Engineer: The target is a CoA-binding protein from Bacteroidota.

Target sequence: MKNTLIVGATPNEDRYANKAAKRLVDAGHTIIPFGIKKGIVCGKKIINLWENFQDIHTVTLYVGPGRQKEYIKKIIEIKPERVIFNPGTENPDFKLQLEKAGIAYEESCTLVLLSLNKY

Starting binder: GEEEEDEDEDEEEEEEEELDAYNEAMQMLMEEFGLDYNNATAEVKRVMRSLGGKMSREEAMKEAMRQLREAYKKAKKLLAQ

Modelled complex:
Amino acid sequence: MKNTLIVGATPNEDRYANKAAKRLVDAGHTIIPFGIKKGIVCGKKIINLWENFQDIHTVTLYVGPGRQKEYIKKIIEIKPERVIFNPGTENPDFKLQLEKAGIAYEESCTLVLLSLNKY
Amino acid sequence: GEEEEDEDEDEEEEEEEELDAYNEAMQMLMEEFGLDYNNATAEVKRVMRSLGGKMSREEAMKEAMRQLREAYKKAKKLLAQ
């Protein structure tokens, strides 16, 4: 079980962030949905104000590099085991900062990792 | 204010639509056709470059997905013979 912070969560079921949340829960993981949108994801209210989240194994990113800027240091401070850059969210500056902090990252598709049982 | 909040959500929705299109293309190439992440990325970028300047990024990504799906369906069919 890998407790997962979803950055860019949305109640819109057509979005990949929403699909990922559902597939993560179906695979037996807990999720914490975070983003600017109001709504419910997998029965949890989307958190709109950053918290010092505890026991986060994985951070999965569904926001582009520009929107990531305010979260870089905050994500590093919660010290996840890994950060996943989903397609279109890759950020060289963020990757460099993760390397300096000793935090693992991968450029990957969360849904594909789940379907291949490699999450 | 409210108008500023609405514009932030609208801009995120546009970004999400572009991300969805890219994610869909990557998922197709990786799940349906077995490409690894780097090869799938290279394929999408190659086709996107060929479409650059001809349409919006979202339209280009959807067209790239169509072209890639057609090409890889043909390749998969030939390998199954």

Analyst: Every structure and outcome here is computed by modelling, not measured.

Engineer: The first round puts tryptophan in place of binder Glu15, glutamate in place of Asp20 and isoleucine in place of Glu31. These contact target Gly64 and Arg67, Arg15 and Tyr16, and Val112 and Ser115, respectively. Is binding preserved?

Analyst: No, predicted binding is reduced. Binder Trp15 gains packing, but both salt bridges to target Arg67 disappear, as do hydrogen bonds to Gly64, Tyr16 and Ser115. Those polar losses probably outweigh the packing.

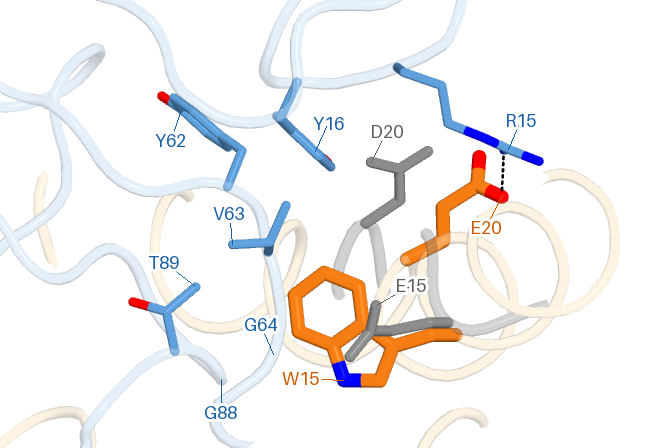
Tryptophan in place of Glu15 and glutamate in place of Asp20 near target Arg15, Tyr16 and Tyr62, with old side chains gray, new ones orange and target residues blue. These views use one predicted model apiece and draw its polar contacts as dashes; only those that persist from model to model count as bonds in the text.

Engineer: Next come glutamate in place of Asp8, serine in place of Asp20 and threonine in place of Glu24. The first grazes target Ile36 and Arg67; the others lean on Tyr16, the aspartate also pairing with Arg15. Keep or drop?

Analyst: Drop it; predicted binding suffers badly. Binder Thr24 hydrogen-bonds to target Tyr16, but Ser20 loses the salt bridge and backbone hydrogen bond, the likeliest cost.

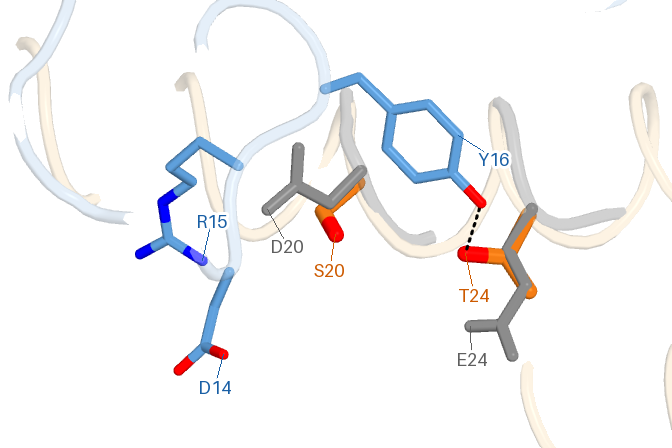
Serine in place of Asp20 and threonine in place of Glu24, beside target Asp14, Arg15 and Tyr16.

Engineer: Take valine in place of Glu12, arginine in place of Glu17 and tyrosine in place of Glu31. The glutamates touch target Ile36 and Lys37, Arg15, and Val112 and Ser115, respectively. Does that damage the interface?

Analyst: No, it likely benefits binding, and becomes the running best. Binder Val12 rests against target Ile36 and Arg67, and Tyr31 against Ser115 and Leu116. That packing may outweigh the repulsion between binder Arg17 and target Arg15.

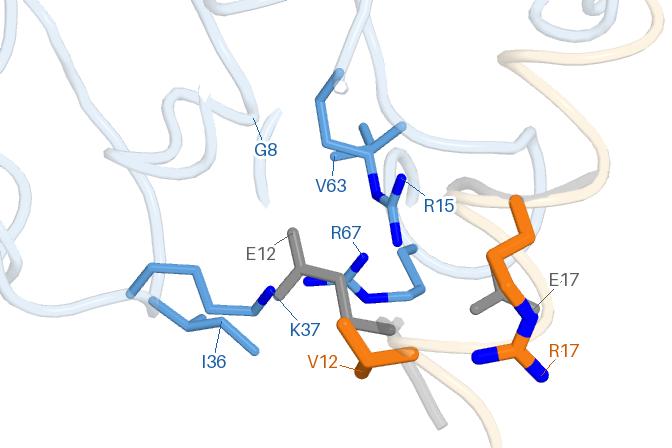
Valine in place of Glu12 and arginine in place of Glu17, near target Arg15, Ile36 and Arg67.

Engineer: From there, consider isoleucine in place of Val12, aspartate in place of Glu15 and serine in place of Tyr22, which covers target Pro87 and Gly88. Which way does binding move?

Analyst: Sharply downward, by prediction. The binder shifts, and none of the new residues holds a contact. Aspartate may be too short to reach target Gly64 and Arg67.

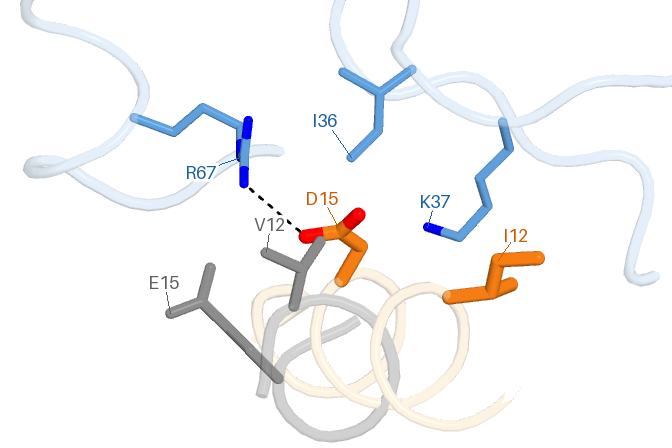
Aspartate in place of Glu15 and isoleucine in place of Val12 near target Ile36, Lys37 and Arg67, with the old binder overlaid on the new pose.

Engineer: Does binding survive glutamine in place of Leu19, histidine in place of Tyr22 and alanine in place of Met26? The leucine touches target Val63, Gly88 and Thr89, the others Pro87.

Analyst: No, modelled binding falls steeply. Binder His22 and Ala26 still meet target Pro87, but Gln19 only brushes its surroundings, and hydrogen bonds to target Gly64 and Tyr16 vanish. Looser nonpolar packing may be responsible.

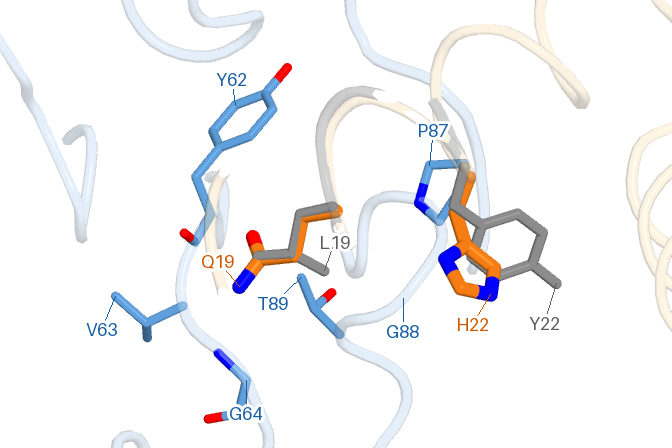
Glutamine in place of Leu19 and histidine in place of Tyr22, near target Val63, Pro87 and Gly88.

Engineer: Would you keep lysine in place of Tyr22, tyrosine in place of Glu24 and isoleucine in place of Met26? The glutamate touches target Tyr16, the others Pro87.

Analyst: I'd drop them; expected binding is far weaker. Binder Lys22 misses target Gly88, but the other contacts persist, leaving so large a fall unexplained.

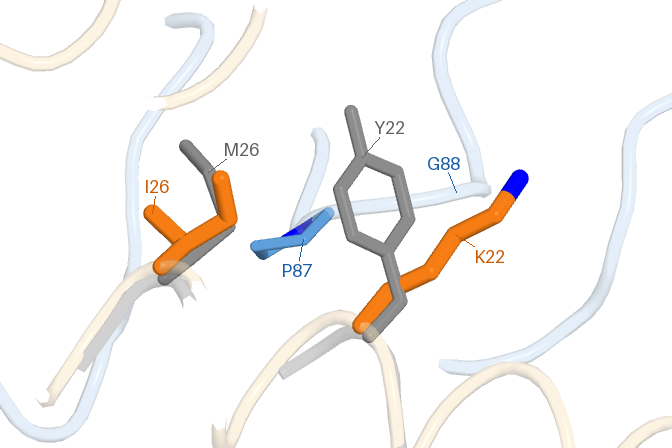
Lysine in place of Tyr22 and isoleucine in place of Met26, beside target Pro87 and Gly88.

Engineer: Is there harm in asparagine in place of Glu13, threonine in place of Arg17 and serine in place of Asp20? The glutamate pairs with target Lys37; the others face Arg15.

Analyst: Yes, binding likely suffers greatly. The pose moves and both positions 13 and 20 lose their salt bridges. Binder Ser20 again accompanies a large fall, suggesting the aspartate is an anchor.

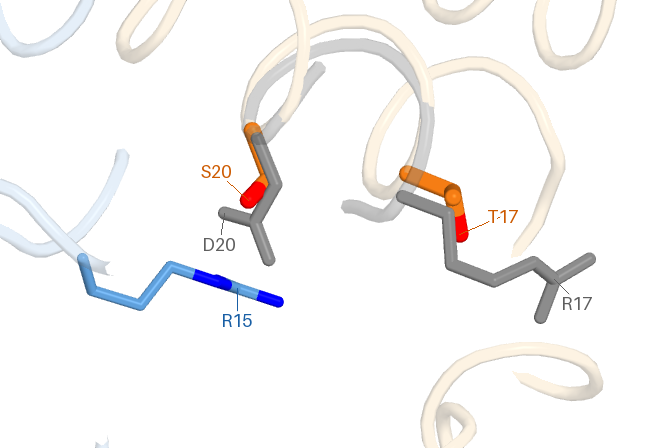
Serine in place of Asp20 and threonine in place of Arg17 near target Arg15, with the old binder overlaid on the new pose.

Engineer: Where does binding go with tryptophan in place of Glu15, tyrosine in place of Leu19 and leucine in place of Asn23? The first two flank target Gly64; the asparagine touches Tyr16 and hydrogen-bonds to Pro87's backbone.

Analyst: Far downward, in the model. Binder Tyr19 takes over the bond to target Pro87, but Glu15's polar contacts go, along with Glu16's bridge to target Arg15. Two bulky rings may disturb the fit.

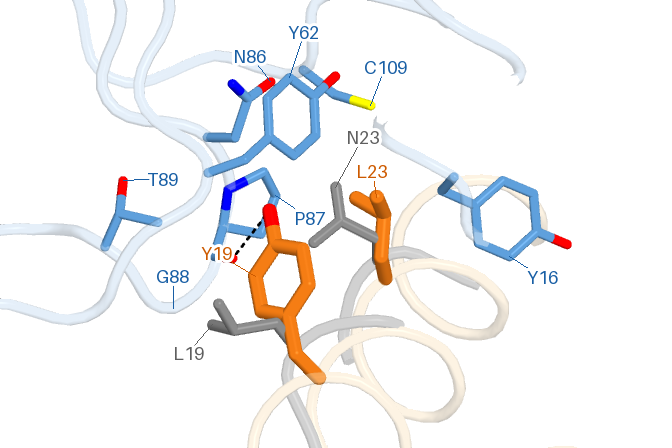
Tyrosine in place of Leu19 and leucine in place of Asn23, near target Tyr16, Tyr62 and Pro87.

Engineer: Now it's methionine in place of Glu15, phenylalanine in place of Tyr22 and histidine in place of Tyr37. That last tyrosine, on the second helix, touches target Pro87, Glu107 and Ser108 and hydrogen-bonds to Glu90. Is binding retained?

Analyst: No, it's predicted to be much reduced. Binder Phe22 packs as before, but Met15 hardly reaches the target, and His37 bonds to target Glu107's backbone while leaving Pro87 and Glu90. Either loss could matter.

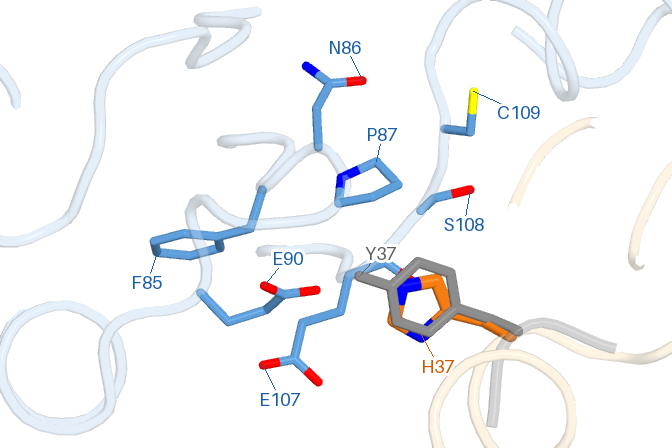
Histidine in place of Tyr37, near target Pro87, Glu90, Glu107 and Ser108.

Engineer: Keep or drop glutamine in place of Glu16, isoleucine in place of Tyr22 and isoleucine in place of Glu24? The first bridges target Arg15 and Lys37; the others touch Pro87 and Tyr16, respectively.

Analyst: Drop it; computed binding suffers. Binder Gln16 hydrogen-bonds to target Gly8 and Tyr62, which probably doesn't repay the lost charge pairing. Binder Ile22 also misses target Gly88.

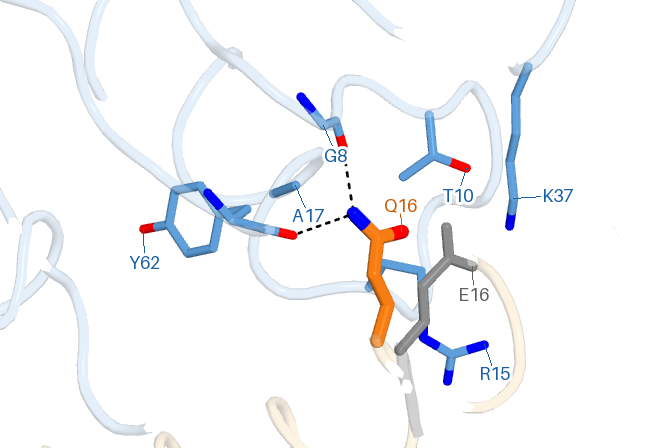
Glutamine in place of Glu16, near target Gly8, Arg15, Lys37 and Tyr62.

Engineer: Would glutamate in place of Gln27, serine in place of Thr41 and arginine in place of Met65 hurt? Only the glutamine contacts the target, hydrogen-bonding to Tyr16 and touching Leu111 and Val112.

Analyst: No, binding likely benefits, making this the running best. Binder Glu27 keeps those contacts and also packs against target Tyr16. A carboxylate may accept that hydrogen bond better, though the other mutations, still out of contact, could help indirectly.

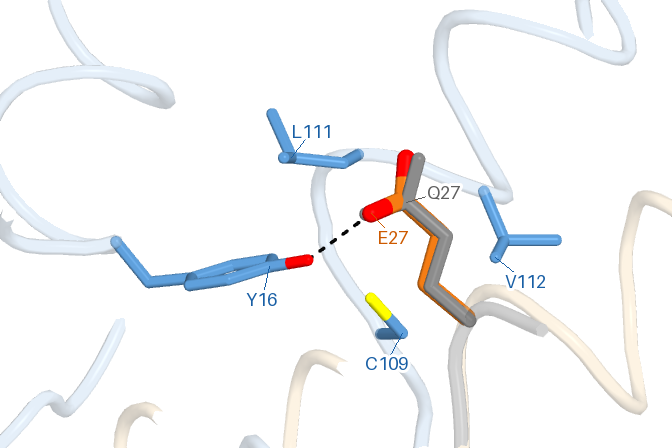
Glutamate in place of Gln27, near target Tyr16, Leu111 and Val112.

Engineer: On that design, which way do proline in place of Asp6, glutamate in place of Tyr22 and glutamine in place of Asn23 move binding? The aspartate has no steady contact; the others touch target Pro87.

Analyst: Predicted binding stays about level, so the running best stands. Binder Gln23 loses the backbone bond but reaches target Tyr62, perhaps offsetting binder Glu22's closeness to target Glu90.

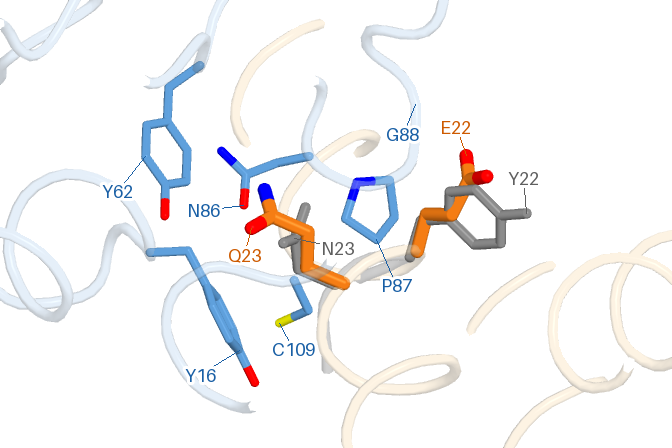
Glutamine in place of Asn23 and glutamate in place of Tyr22, near target Tyr16, Tyr62 and Pro87.

Engineer: Is binding preserved with lysine in place of Glu2, glutamine in place of Glu15 and phenylalanine in place of Tyr37? The first is out of contact; the others bond to target Arg67 and Glu90, respectively.

Analyst: Yes, essentially preserved in the prediction, though not carried forward. Binder Gln15 hydrogen-bonds to target Arg67, and Phe37 keeps the ring's packing, suggesting that neither the charge nor the hydroxyl is essential.

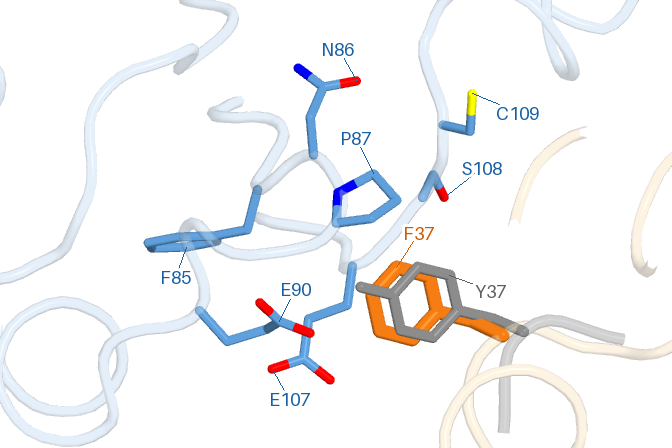
Phenylalanine in place of Tyr37, near target Pro87, Glu90, Glu107 and Ser108.

Engineer: Would you keep leucine in place of Glu16, alanine in place of Asn23 and arginine in place of Glu27? These currently bond to target Arg15 and Lys37, Pro87, and Tyr16, respectively.

Analyst: No; predicted binding suffers heavily. Those polar bonds vanish, the binder shifts, and its Arg27 sits near target Arg23. Lost pairing and repulsion probably combine.

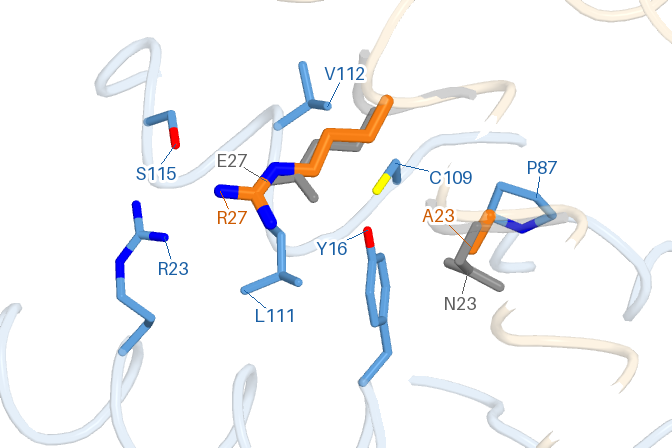
Arginine in place of Glu27 and alanine in place of Asn23, near target Tyr16, Arg23 and Pro87.

Engineer: Do alanine in place of Val12, glycine in place of Leu19 and glutamine in place of Asn23 damage the interface? The originals touch target Ile36 and Arg67, Val63 and Gly88, and Tyr16 and Pro87.

Analyst: Yes, binding likely suffers. Binder Ala12 and Gly19 scarcely reach the target, and glycine can loosen a helix. Binder Gln23 was tolerated earlier, making those two likelier causes.

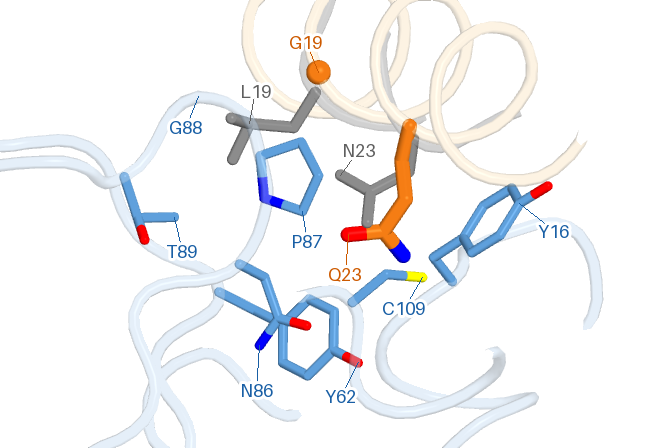
Glutamine in place of Asn23 and glycine in place of Leu19, near target Tyr62, Pro87 and Gly88.

Engineer: Which direction for phenylalanine in place of Asp20, phenylalanine in place of Met30 and leucine in place of Tyr37? These contact target Arg15 and Tyr16, Val112, and the patch around Glu107, respectively.

Analyst: Steeply downward, as predicted, with no reliable placement of the binder to read contacts from. Losing binder Asp20 is a plausible but unproven cause.

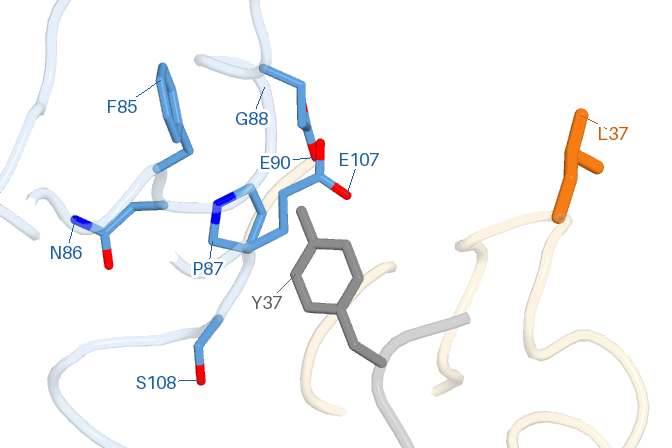
Leucine in place of Tyr37 near target Pro87, Glu90 and Glu107, with the variant overlaid on the earlier design's pose.

Engineer: Which design is best overall?

Analyst: The one combining the third and eleventh rounds, carrying Val12, Arg17, Glu27, Tyr31, Ser41 and Arg65. Its interface is confidently modelled, and its predicted binding is far better than the start's.

Final binder: GEEEEDEDEDEVEEEERELDAYNEAMEMLMYEFGLDYNNASAEVKRVMRSLGGKMSREEAMKEARRQLREAYKKAKKLLAQ

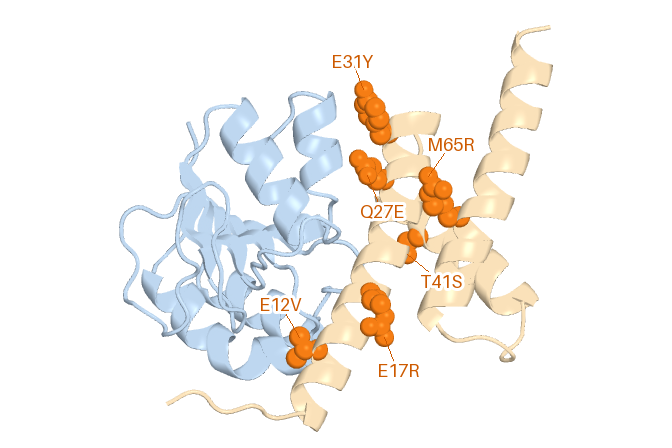
The final complex, with the target pale blue, the binder pale orange and side chains that differ from the start as orange spheres.

Engineer: What does this target want from a binder?

Analyst: Mutations came in groups, so individual roles are inferred. The predictions favor a helix with acids at binder positions 16 and 20 for target Arg15 and Lys37, and glutamate at 27 for target Tyr16. Position 15 suits glutamate or glutamine reaching target Arg67, and 23 suits an amide beside target Pro87.

For packing, they favor binder Val12, Leu19, Met26, Met30 and Tyr31, with tyrosine or phenylalanine at 37. Binder Tyr22 covers target Pro87 and Gly88, though glutamate was tolerated in one combination. They disfavor removing the acids at 16 and 20, replacing Leu19, short or nonpolar side chains at 15, and positive charge at 27.